Target: peroxiredoxin.

Target sequence: MTEKYLVNSQYGTDDLEKATIAMIIASSAAAMDGETAMFLTSESVRLATKGGTDGLGVEGYPAIGDLLDSYRDNGGQLWVCPVCAAARGISADDLTDGAEIAGAARTIGFVNDGAKLLS

Starting binder sequence: SSEHFARLLKIAQGFDPKSEPALAFAQLLAEQMGPGNEAAARALEEFLSGSPDLLARFREFMERFRRRH

Here is the predicted structure of the unmutated complex.
């Protein structure tokens, strides 16, 4: 059976290491055929914008953009909090392909469907 | 599976192979694949081959891991 995983990601440029770790966890879950969704909140919503990962990384760790590419290649979903996006002036048109605006009801529904929280 | 390993190895290759996080992630992958998966161990050694120190430490880890199993 395919396991379902939800990864909450709250950091972006405000804490690149924590942003990177969330991406490693999510991309690894997707790489193992886990049905994985990332719920991006706070500064993390900027990572789902066009060009939003350009040049972002922590020395020694994979680049956030490369992790996100692997994540999407393996079927990972990117769900962007509408409240956090609106607070930052980010609309659906600003999002990279494959990312979508999705509220807490979507993430709660996913957990109710058996998803396990990895972070 | 070999398909899962290939995907995880691609993630690992994004690490700096001379860094402590690279060694830690390689050890996690080796554990995931099991002590008998020599192809995986060889691929991870190749990934770390640019750092003689990390490669030696990875080989020590693999010896202990194999003895345990």
């Amino acid at each position: 059976m395919t396991e379902k995983y939800l990864v909450n990601s709250q950091y972006g440029t405000d804490d690149l290491e924590k942003a990177t770790i969330a991406m490693i966890i999510a991309s690894s879950a997707a790489a193992m055929d886990g049905e994985t969704a990332m719920f991006l909140t706070s500064e993390s919503v900027r990572l789902a914008t066009k060009g939003g990962t350009d040049g972002l990384g922590v020395e020694g760790y994979p680049a956030i953009g490369d992790l996100l590419d692997s994540y999407r290649d393996n079927g990972g979903q990117l769900w962007v909090c509408p409240v956090c996006a609106a607070a930052r002036g980010i609309s659906a048109d600003d999002l990279t392909d494959g990312a979508e605006i999705a509220g807490a009801a979507r993430t709660i529904g996913f957990v109710n469907d058996g998803a396990k929280l990895l972070s | 599976s070999s398909e899962h390993f290939a995907r995880l190895l691609k993630i690992a290759q994004g690490f700096d192979p001379k860094s402590e996080p690279a060694l830690a992630f390689a050890q996690l992958l080796a554990e995931q694949m099991g002590p008998g998966n020599e192809a995986a161990a060889r691929a991870l050694e190749e990934f770390l081959s640019g750092s003689p120190d990390l490669l030696a430490r990875f080989r020590e880890f693999m010896e202990r891991f194999r003895r345990r199993h």

All structures and changes in binding described here were predicted by computation, and none was observed in an experiment.

## Variant 1: p.Arg57Ala

The binder's Arg57, on helix 4, had no lasting contact with the target. The predicted outcome of p.Arg57Ala was no real change in binding. Ala57 also stayed out of the interface, which probably explains why the long, charged side chain was dispensable. Elsewhere, a hydrogen bond from binder Ser19 to the backbone of target Gly60 disappeared at no evident cost. The starting design remained the reference for comparison.

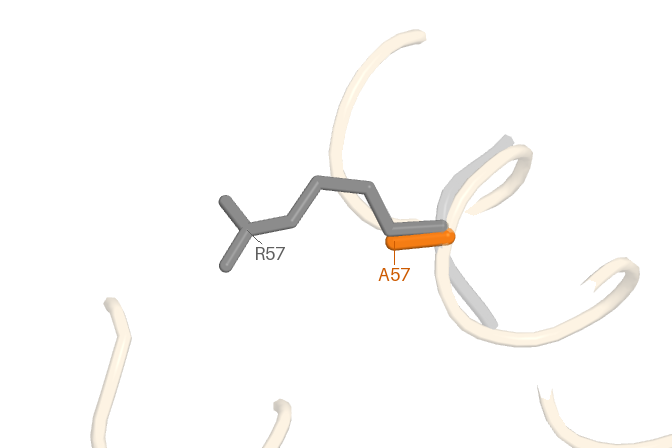
Close-up of p.Arg57Ala, with the old side chain in gray and the new one in orange; target residues, blue in these views, are too distant here to be drawn. The close-ups each come from a single predicted structure, whose polar contacts are dashed; a bond that most other predictions lack is treated as absent in the text.

## Variant 2: p.Phe25Tyr and p.Leu29Ile

Both mutations lay on binder helix 2, where Phe25 only grazed target Ile24 and Ser28, and Leu29 made no stable target contact. After p.Phe25Tyr and p.Leu29Ile, the binder showed a gain in predicted affinity over the reference.

Tyr25 rested against target Ile24 and hydrogen-bonded to target Ser28, while Ile29 remained outside the interface. Binder Arg7 also gained contact with target Asn74. Tyrosine keeps the aromatic ring and adds a hydroxyl, a plausible match for a nonpolar residue beside a serine, although this variant alone could not separate the mutations. Both were carried into the new reference.

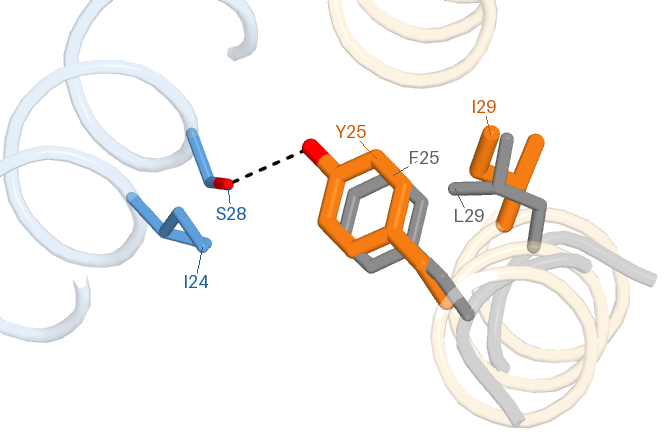
Close-up of p.Phe25Tyr and p.Leu29Ile with target Ile24 and Ser28.

## Variant 3: p.Leu8Phe and p.Gln32Ala

Leu8, on binder helix 1, sat against target Ser28, Ala31 and Met32. Gln32, on binder helix 2, touched the same methionine. Carrying p.Leu8Phe and p.Gln32Ala, the binder was predicted to bind worse than the reference.

Both new residues kept the old partners, and the bond from binder Ser19 to target Gly60 was lost, as it had been harmlessly in variant 1. The contacts therefore did not explain the decline. A rigid ring may have fitted less well than leucine, or alanine may have covered less of the methionine. Neither mutation was kept.

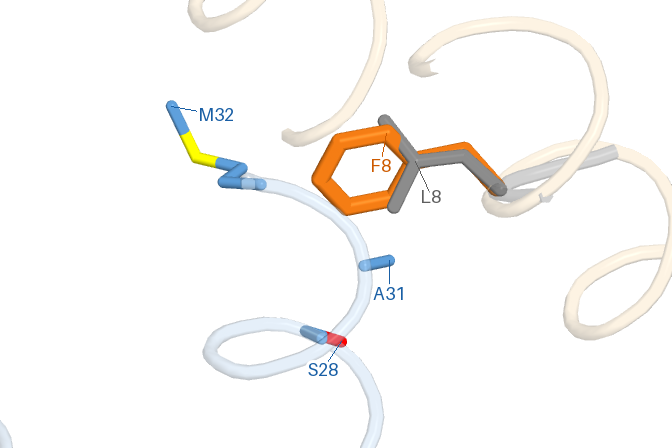
Close-up of p.Leu8Phe with target Ser28, Ala31 and Met32.

## Variant 4: p.Gly14Trp and p.Pro21Tyr

Gly14, on binder helix 1, lightly brushed the target loop at Tyr61 and Pro62, while Pro21, on binder helix 2, leaned on that tyrosine. With p.Gly14Trp and p.Pro21Tyr, the design ranked far below the reference in predicted binding.

No reliable bound arrangement emerged, so new contacts could not be assigned. Large aromatic groups in place of compact residues may have crowded the target loop, but either mutation could have been responsible. Both were dropped.

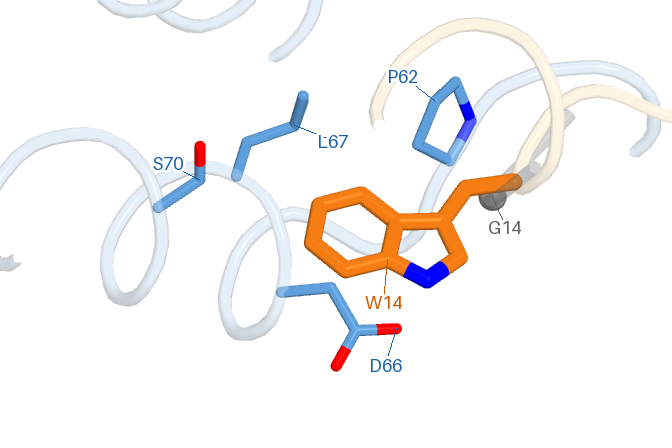
Close-up of p.Gly14Trp with target Pro62, Asp66, Leu67 and Ser70.

## Variant 5: p.Gly14Tyr and p.Gln32Ala

This pair replaced binder Gly14, at the fringe of target Tyr61 and Pro62, and binder Gln32, which touched target Met32. The affinity of the p.Gly14Tyr and p.Gln32Ala variant was estimated to be lower than that of the reference.

Tyr14 reached target Pro62 and Asp66, and Ala32 still met target Met32. However, binder Phe15 parted from target Tyr61, binder Asp16 lost its backbone hydrogen bond with target Gly60, and binder Arg7 left target Asn74. Making room for the ring may have shifted the binder, though p.Gln32Ala, shared with variant 3, could also have contributed. The reference was unchanged.

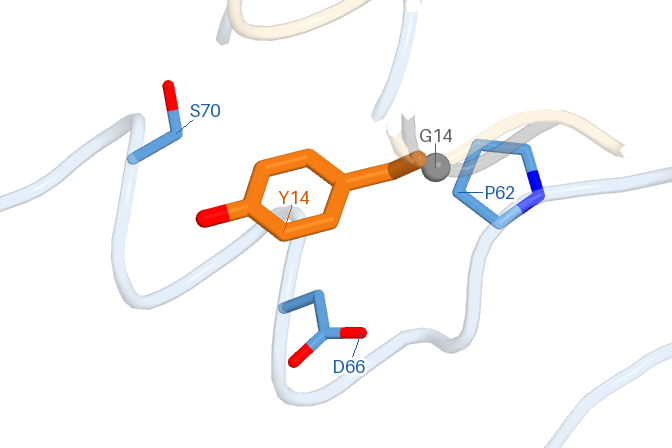
Close-up of p.Gly14Tyr with target Pro62, Asp66 and Ser70.

## Variant 6: p.Arg7Glu

Arg7, on binder helix 1, formed a salt bridge with target Asp33, hydrogen-bonded to the backbone of target Ala31, and lay against that alanine and target Asn74. Carrying p.Arg7Glu, the modelled complex appeared far less stable than the reference.

Glu7 still touched target Ala31 and Asn74 and hydrogen-bonded to the latter, but the salt bridge and backbone bond were gone, as was binder Ser19's bond to target Gly60. Glutamate cannot donate a hydrogen bond to a backbone carbonyl, and it brings negative charge toward the target's aspartate, which together likely explained the large loss. Arg7 was retained.

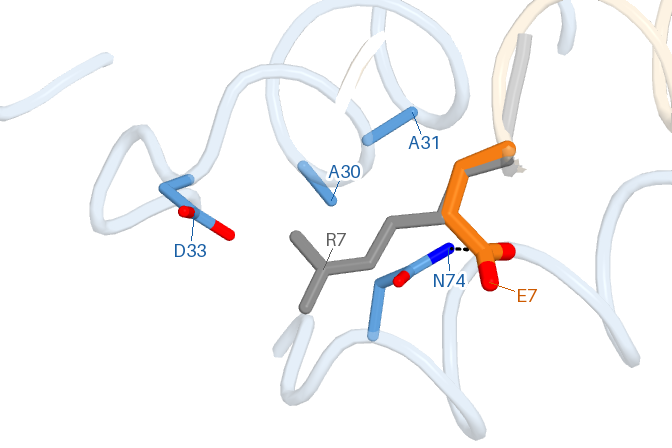
Close-up of p.Arg7Glu with target Ala30, Ala31, Asp33 and Asn74.

## Variant 7: p.Glu3Arg

Glu3, near the start of binder helix 1, had no persistent partner on the target. The computed outcome of p.Glu3Arg was a gain in binding.

Arg3 formed a salt bridge with target Asp33, and binder Arg7, a helical turn away, added a hydrogen bond to target Asn74. Replacing a negative charge with a long, positive side chain probably improved the electrostatic match around the aspartate. This variant became the reference.

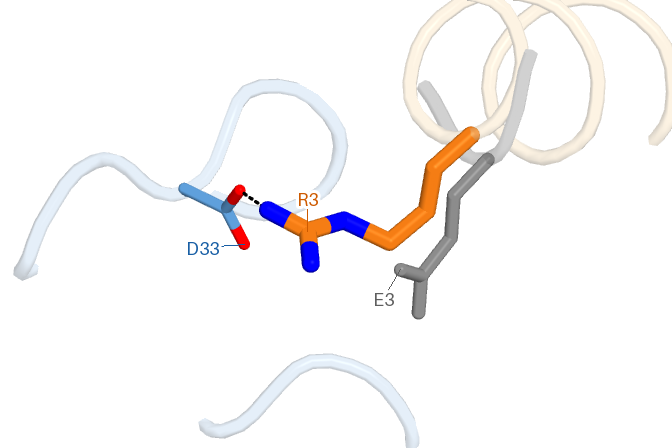
Close-up of p.Glu3Arg with target Asp33.

## Variant 8: p.Arg7Lys and p.Leu8Phe

Binder Arg7 made polar contacts with target Ala31, Asp33 and Asn74, and its neighbor Leu8 nestled among target Ser28, Ala31 and Met32. After p.Arg7Lys and p.Leu8Phe, the binder showed a predicted loss in affinity relative to the reference.

Lys7 touched target Ala31 and Asn74 but made neither the salt bridge nor the hydrogen bonds, while Phe8 kept leucine's partners. Binder His4 gained packing against target Asp33, and binder Lys10 a salt bridge with target Asp73. Positive charge alone may not substitute for arginine's broad hydrogen-bonding head, although Phe8 could have shared the blame. Neither mutation went forward.

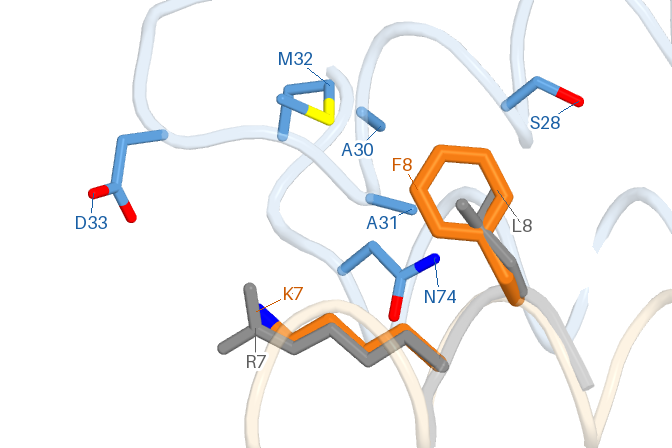
Close-up of p.Arg7Lys and p.Leu8Phe with target Ser28, Ala30, Ala31, Met32, Asp33 and Asn74.

## Variant 9: p.His4Leu and p.Ile11Ser

On binder helix 1, His4 lay against target Met32 and hydrogen-bonded to its backbone and to target Asp33, while Ile11 covered target Ser27. Carrying p.His4Leu and p.Ile11Ser, the binder was expected to bind far worse than the reference.

The binder could not be placed on the target with confidence. Leucine's side chain cannot form hydrogen bonds, and serine offers little of isoleucine's nonpolar surface, so either change might have loosened helix 1 from the target. Both were discarded.

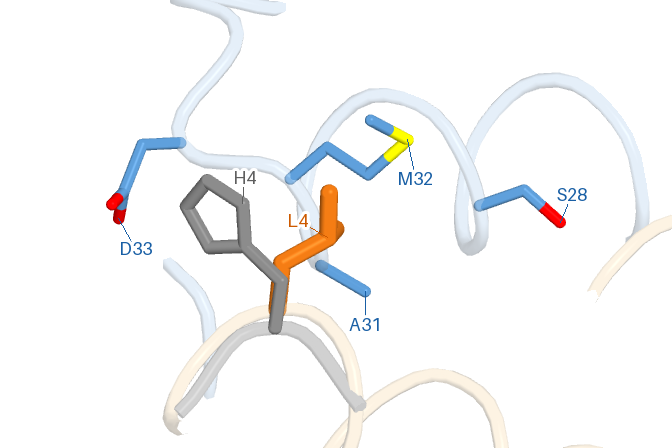
Close-up of p.His4Leu, with the variant laid onto the earlier design's pose, beside target Ser28, Ala31, Met32 and Asp33.

## Variant 10: p.Arg7Leu and p.Gly14Tyr

These mutations replaced binder Arg7, the partner of target Ala31, Asp33 and Asn74, and binder Gly14, which skimmed target Tyr61 and Pro62. With p.Arg7Leu and p.Gly14Tyr, the design was predicted to rank far below the reference as a binder.

The modelled complex was too uncertain to interpret. Removing arginine's polar contacts plausibly compounded the crowding suspected for Tyr14 in variant 5. The reference stood.

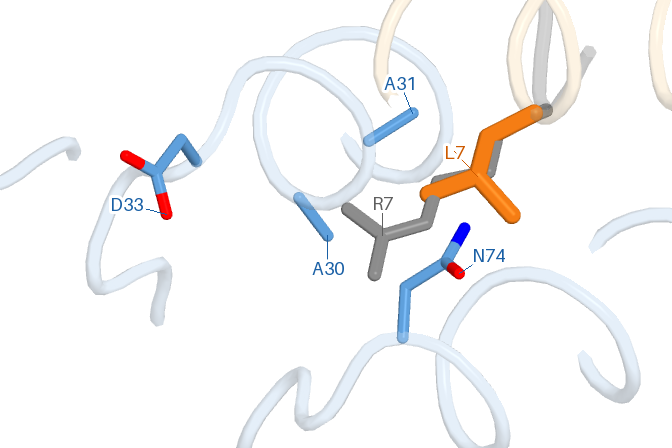
Close-up of p.Arg7Leu with target Ala30, Ala31, Asp33 and Asn74.

## Variant 11: p.Gly14Met and p.Glu20Pro

Binder Gly14 had only glancing contact with target Tyr61 and Pro62, and Glu20, on binder helix 2, had no regular target partner. The affinity of the p.Gly14Met and p.Glu20Pro variant was estimated to be close to that of the reference.

Met14 lay against target Pro62, Asp66 and Leu67, while Pro20 stayed clear of the interface. Position 14 thus had room for a side chain, perhaps because flexible methionine can adapt where a ring cannot. The added contacts brought no net predicted benefit in this pair, and neither mutation was adopted.

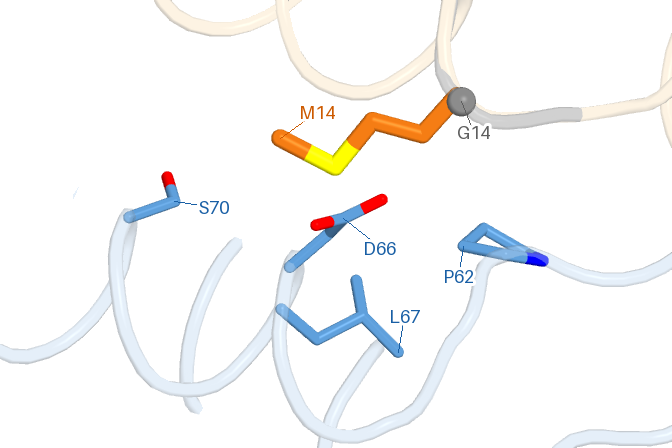
Close-up of p.Gly14Met with target Pro62, Asp66, Leu67 and Ser70.

## Variant 12: p.Arg7Tyr and p.Gln32Ser

Binder Arg7 engaged target Ala31, Asp33 and Asn74, and binder Gln32 rested on target Met32. Carrying p.Arg7Tyr and p.Gln32Ser, the computed complex appeared much less stable than the reference.

No trustworthy binding geometry was obtained. An uncharged tyrosine cannot replace the salt bridge, which fitted the other results at position 7, but shortening residue 32 may also have mattered. Both mutations were set aside.

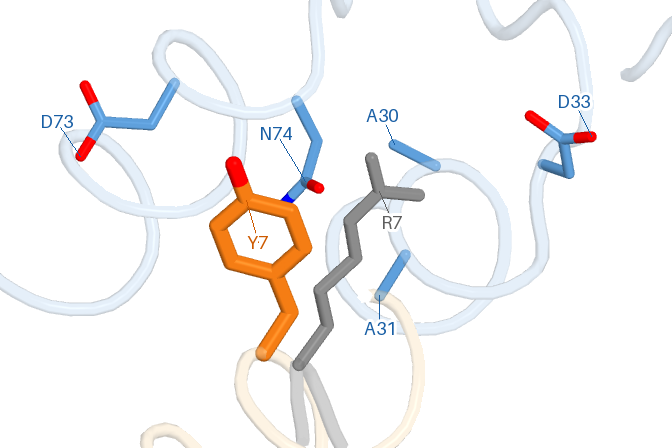
Close-up of p.Arg7Tyr with target Ala30, Ala31, Asp33, Asp73 and Asn74.

## Variant 13: p.His4Glu and p.Gln32Phe

The binder's His4 and Gln32 both touched target Met32, and His4 also hydrogen-bonded to that residue's backbone and to target Asp33. The predicted outcome of p.His4Glu with p.Gln32Phe was a loss of binding.

Glu4 contacted target Met32 and Asp33 without those hydrogen bonds, placing its negative charge beside the aspartate's. Phe32 kept the contact with target Met32. Repulsion and lost hydrogen bonding offered a likely explanation, though the effect of Phe32 was not isolated. Neither mutation was kept.

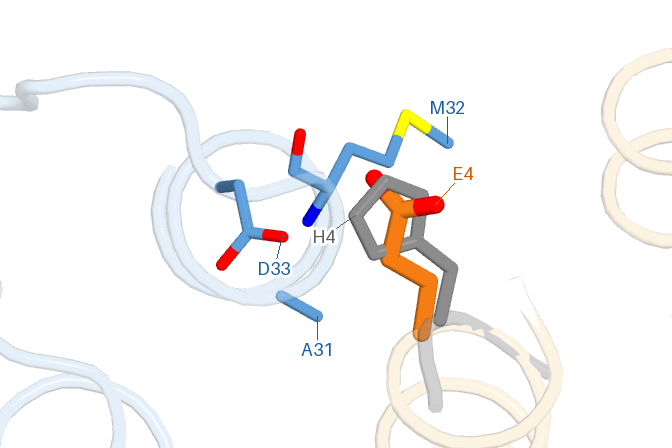
Close-up of p.His4Glu with target Ala31, Met32 and Asp33.

## Variant 14: p.Tyr25Phe

This mutation removed the hydroxyl from binder Tyr25, which sat against target Ile24 and hydrogen-bonded to target Ser28. After p.Tyr25Phe, the binder showed a loss in modelled affinity relative to the reference.

Phe25 made only faint contact with either residue. Because binder Ile29 stayed in place, this variant isolated the hydroxyl and supported tyrosine as a source of the gain in variant 2. Its hydrogen bond probably also held the ring against target Ile24. Tyr25 was retained.

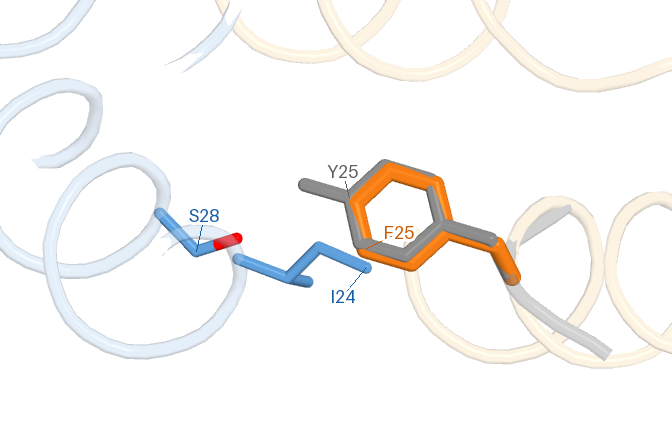
Close-up of p.Tyr25Phe with target Ile24 and Ser28.

## Variant 15: p.Leu9Phe and p.Leu28Phe

Neither Leu9, on binder helix 1, nor Leu28, on binder helix 2, touched the target consistently. Carrying p.Leu9Phe and p.Leu28Phe, the binder was predicted to bind better than the reference.

Binder Phe28 now reached target Ser28, whereas Phe9 remained off the interface. The larger ring at position 28 may have filled space over the small serine, although an indirect effect of Phe9 on the binder's fold could not be excluded. Both mutations entered the reference.

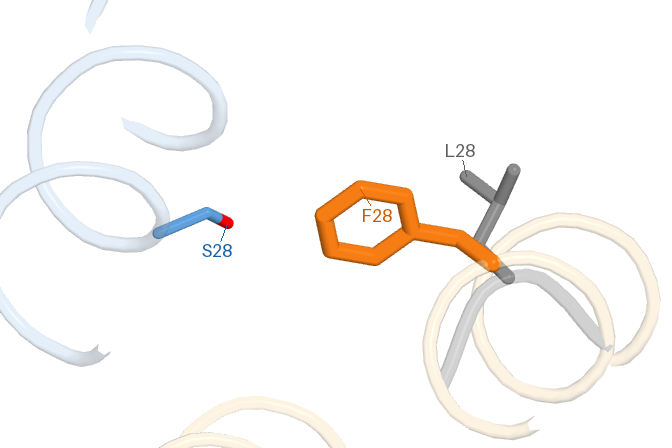
Close-up of p.Leu28Phe with target Ser28.

## Variant 16: p.His4Gln and p.Gln32His

Binder His4 hydrogen-bonded to target Asp33 and the backbone of target Met32, a residue that both it and binder Gln32 rested on. With p.His4Gln and p.Gln32His, the design ranked alongside the reference in predicted binding.

Gln4 reproduced the hydrogen bonds and lay against both target residues. His32 kept the contact with target Met32, which binder Phe28 now also touched. Meanwhile, binder Arg3 lost its salt bridge with target Asp33, and binder Arg7 its bond to the backbone of target Ala31. Glutamine's amide seemed able to stand in for histidine, with gains and losses perhaps cancelling. The reference was unchanged.

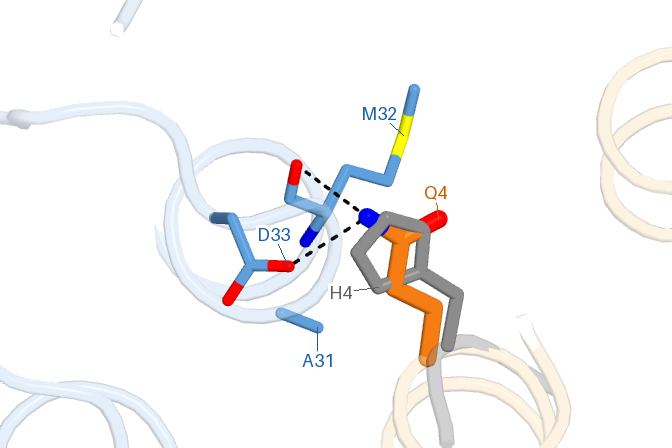
Close-up of p.His4Gln with target Ala31, Met32 and Asp33.

## The resulting design

The best design overall was variant 15, which carried p.Glu3Arg, p.Leu9Phe, p.Phe25Tyr, p.Leu28Phe and p.Leu29Ile. It was predicted to bind far better than the starting design, and its interface was modelled with confidence.

Final binder sequence: SSRHFARLFKIAQGFDPKSEPALAYAQFIAEQMGPGNEAAARALEEFLSGSPDLLARFREFMERFRRRH

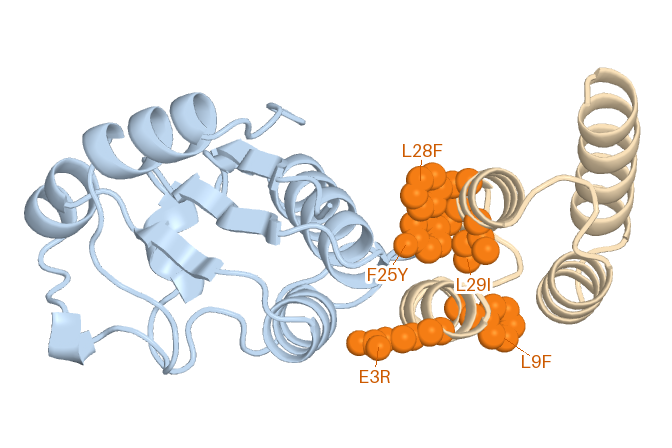
The whole final complex, with the target in pale blue, the binder in pale orange and side chains that differ from the start as orange spheres.

## What the predictions favored

Around target Asp33 and the neighboring backbone, the predictions favored positive charge and hydrogen-bond donors: arginine at binder positions 3 and 7, and histidine at position 4, with glutamine an apparent alternative. Every variant that replaced Arg7 fared worse, including the one with lysine, though only glutamate was tested alone.

Along the target helix from Ile24 to Met32, the favored design used binder Leu8, Ile11, Phe28 and Gln32 for packing, and a tyrosine at position 25 whose hydroxyl reached target Ser28. At the target's Gly60 to Pro62 loop, it kept nonpolar contacts from binder Phe15 and Pro21 and a backbone hydrogen bond from binder Asp16.

The predictions argued most directly against an acidic residue at binder position 7 and against removing the Tyr25 hydroxyl. On the weaker evidence of paired mutations, they also disfavored glutamate or leucine at position 4, phenylalanine at 8, serine at 11, bulky aromatics at 14 or 21, and alanine, serine or phenylalanine at 32.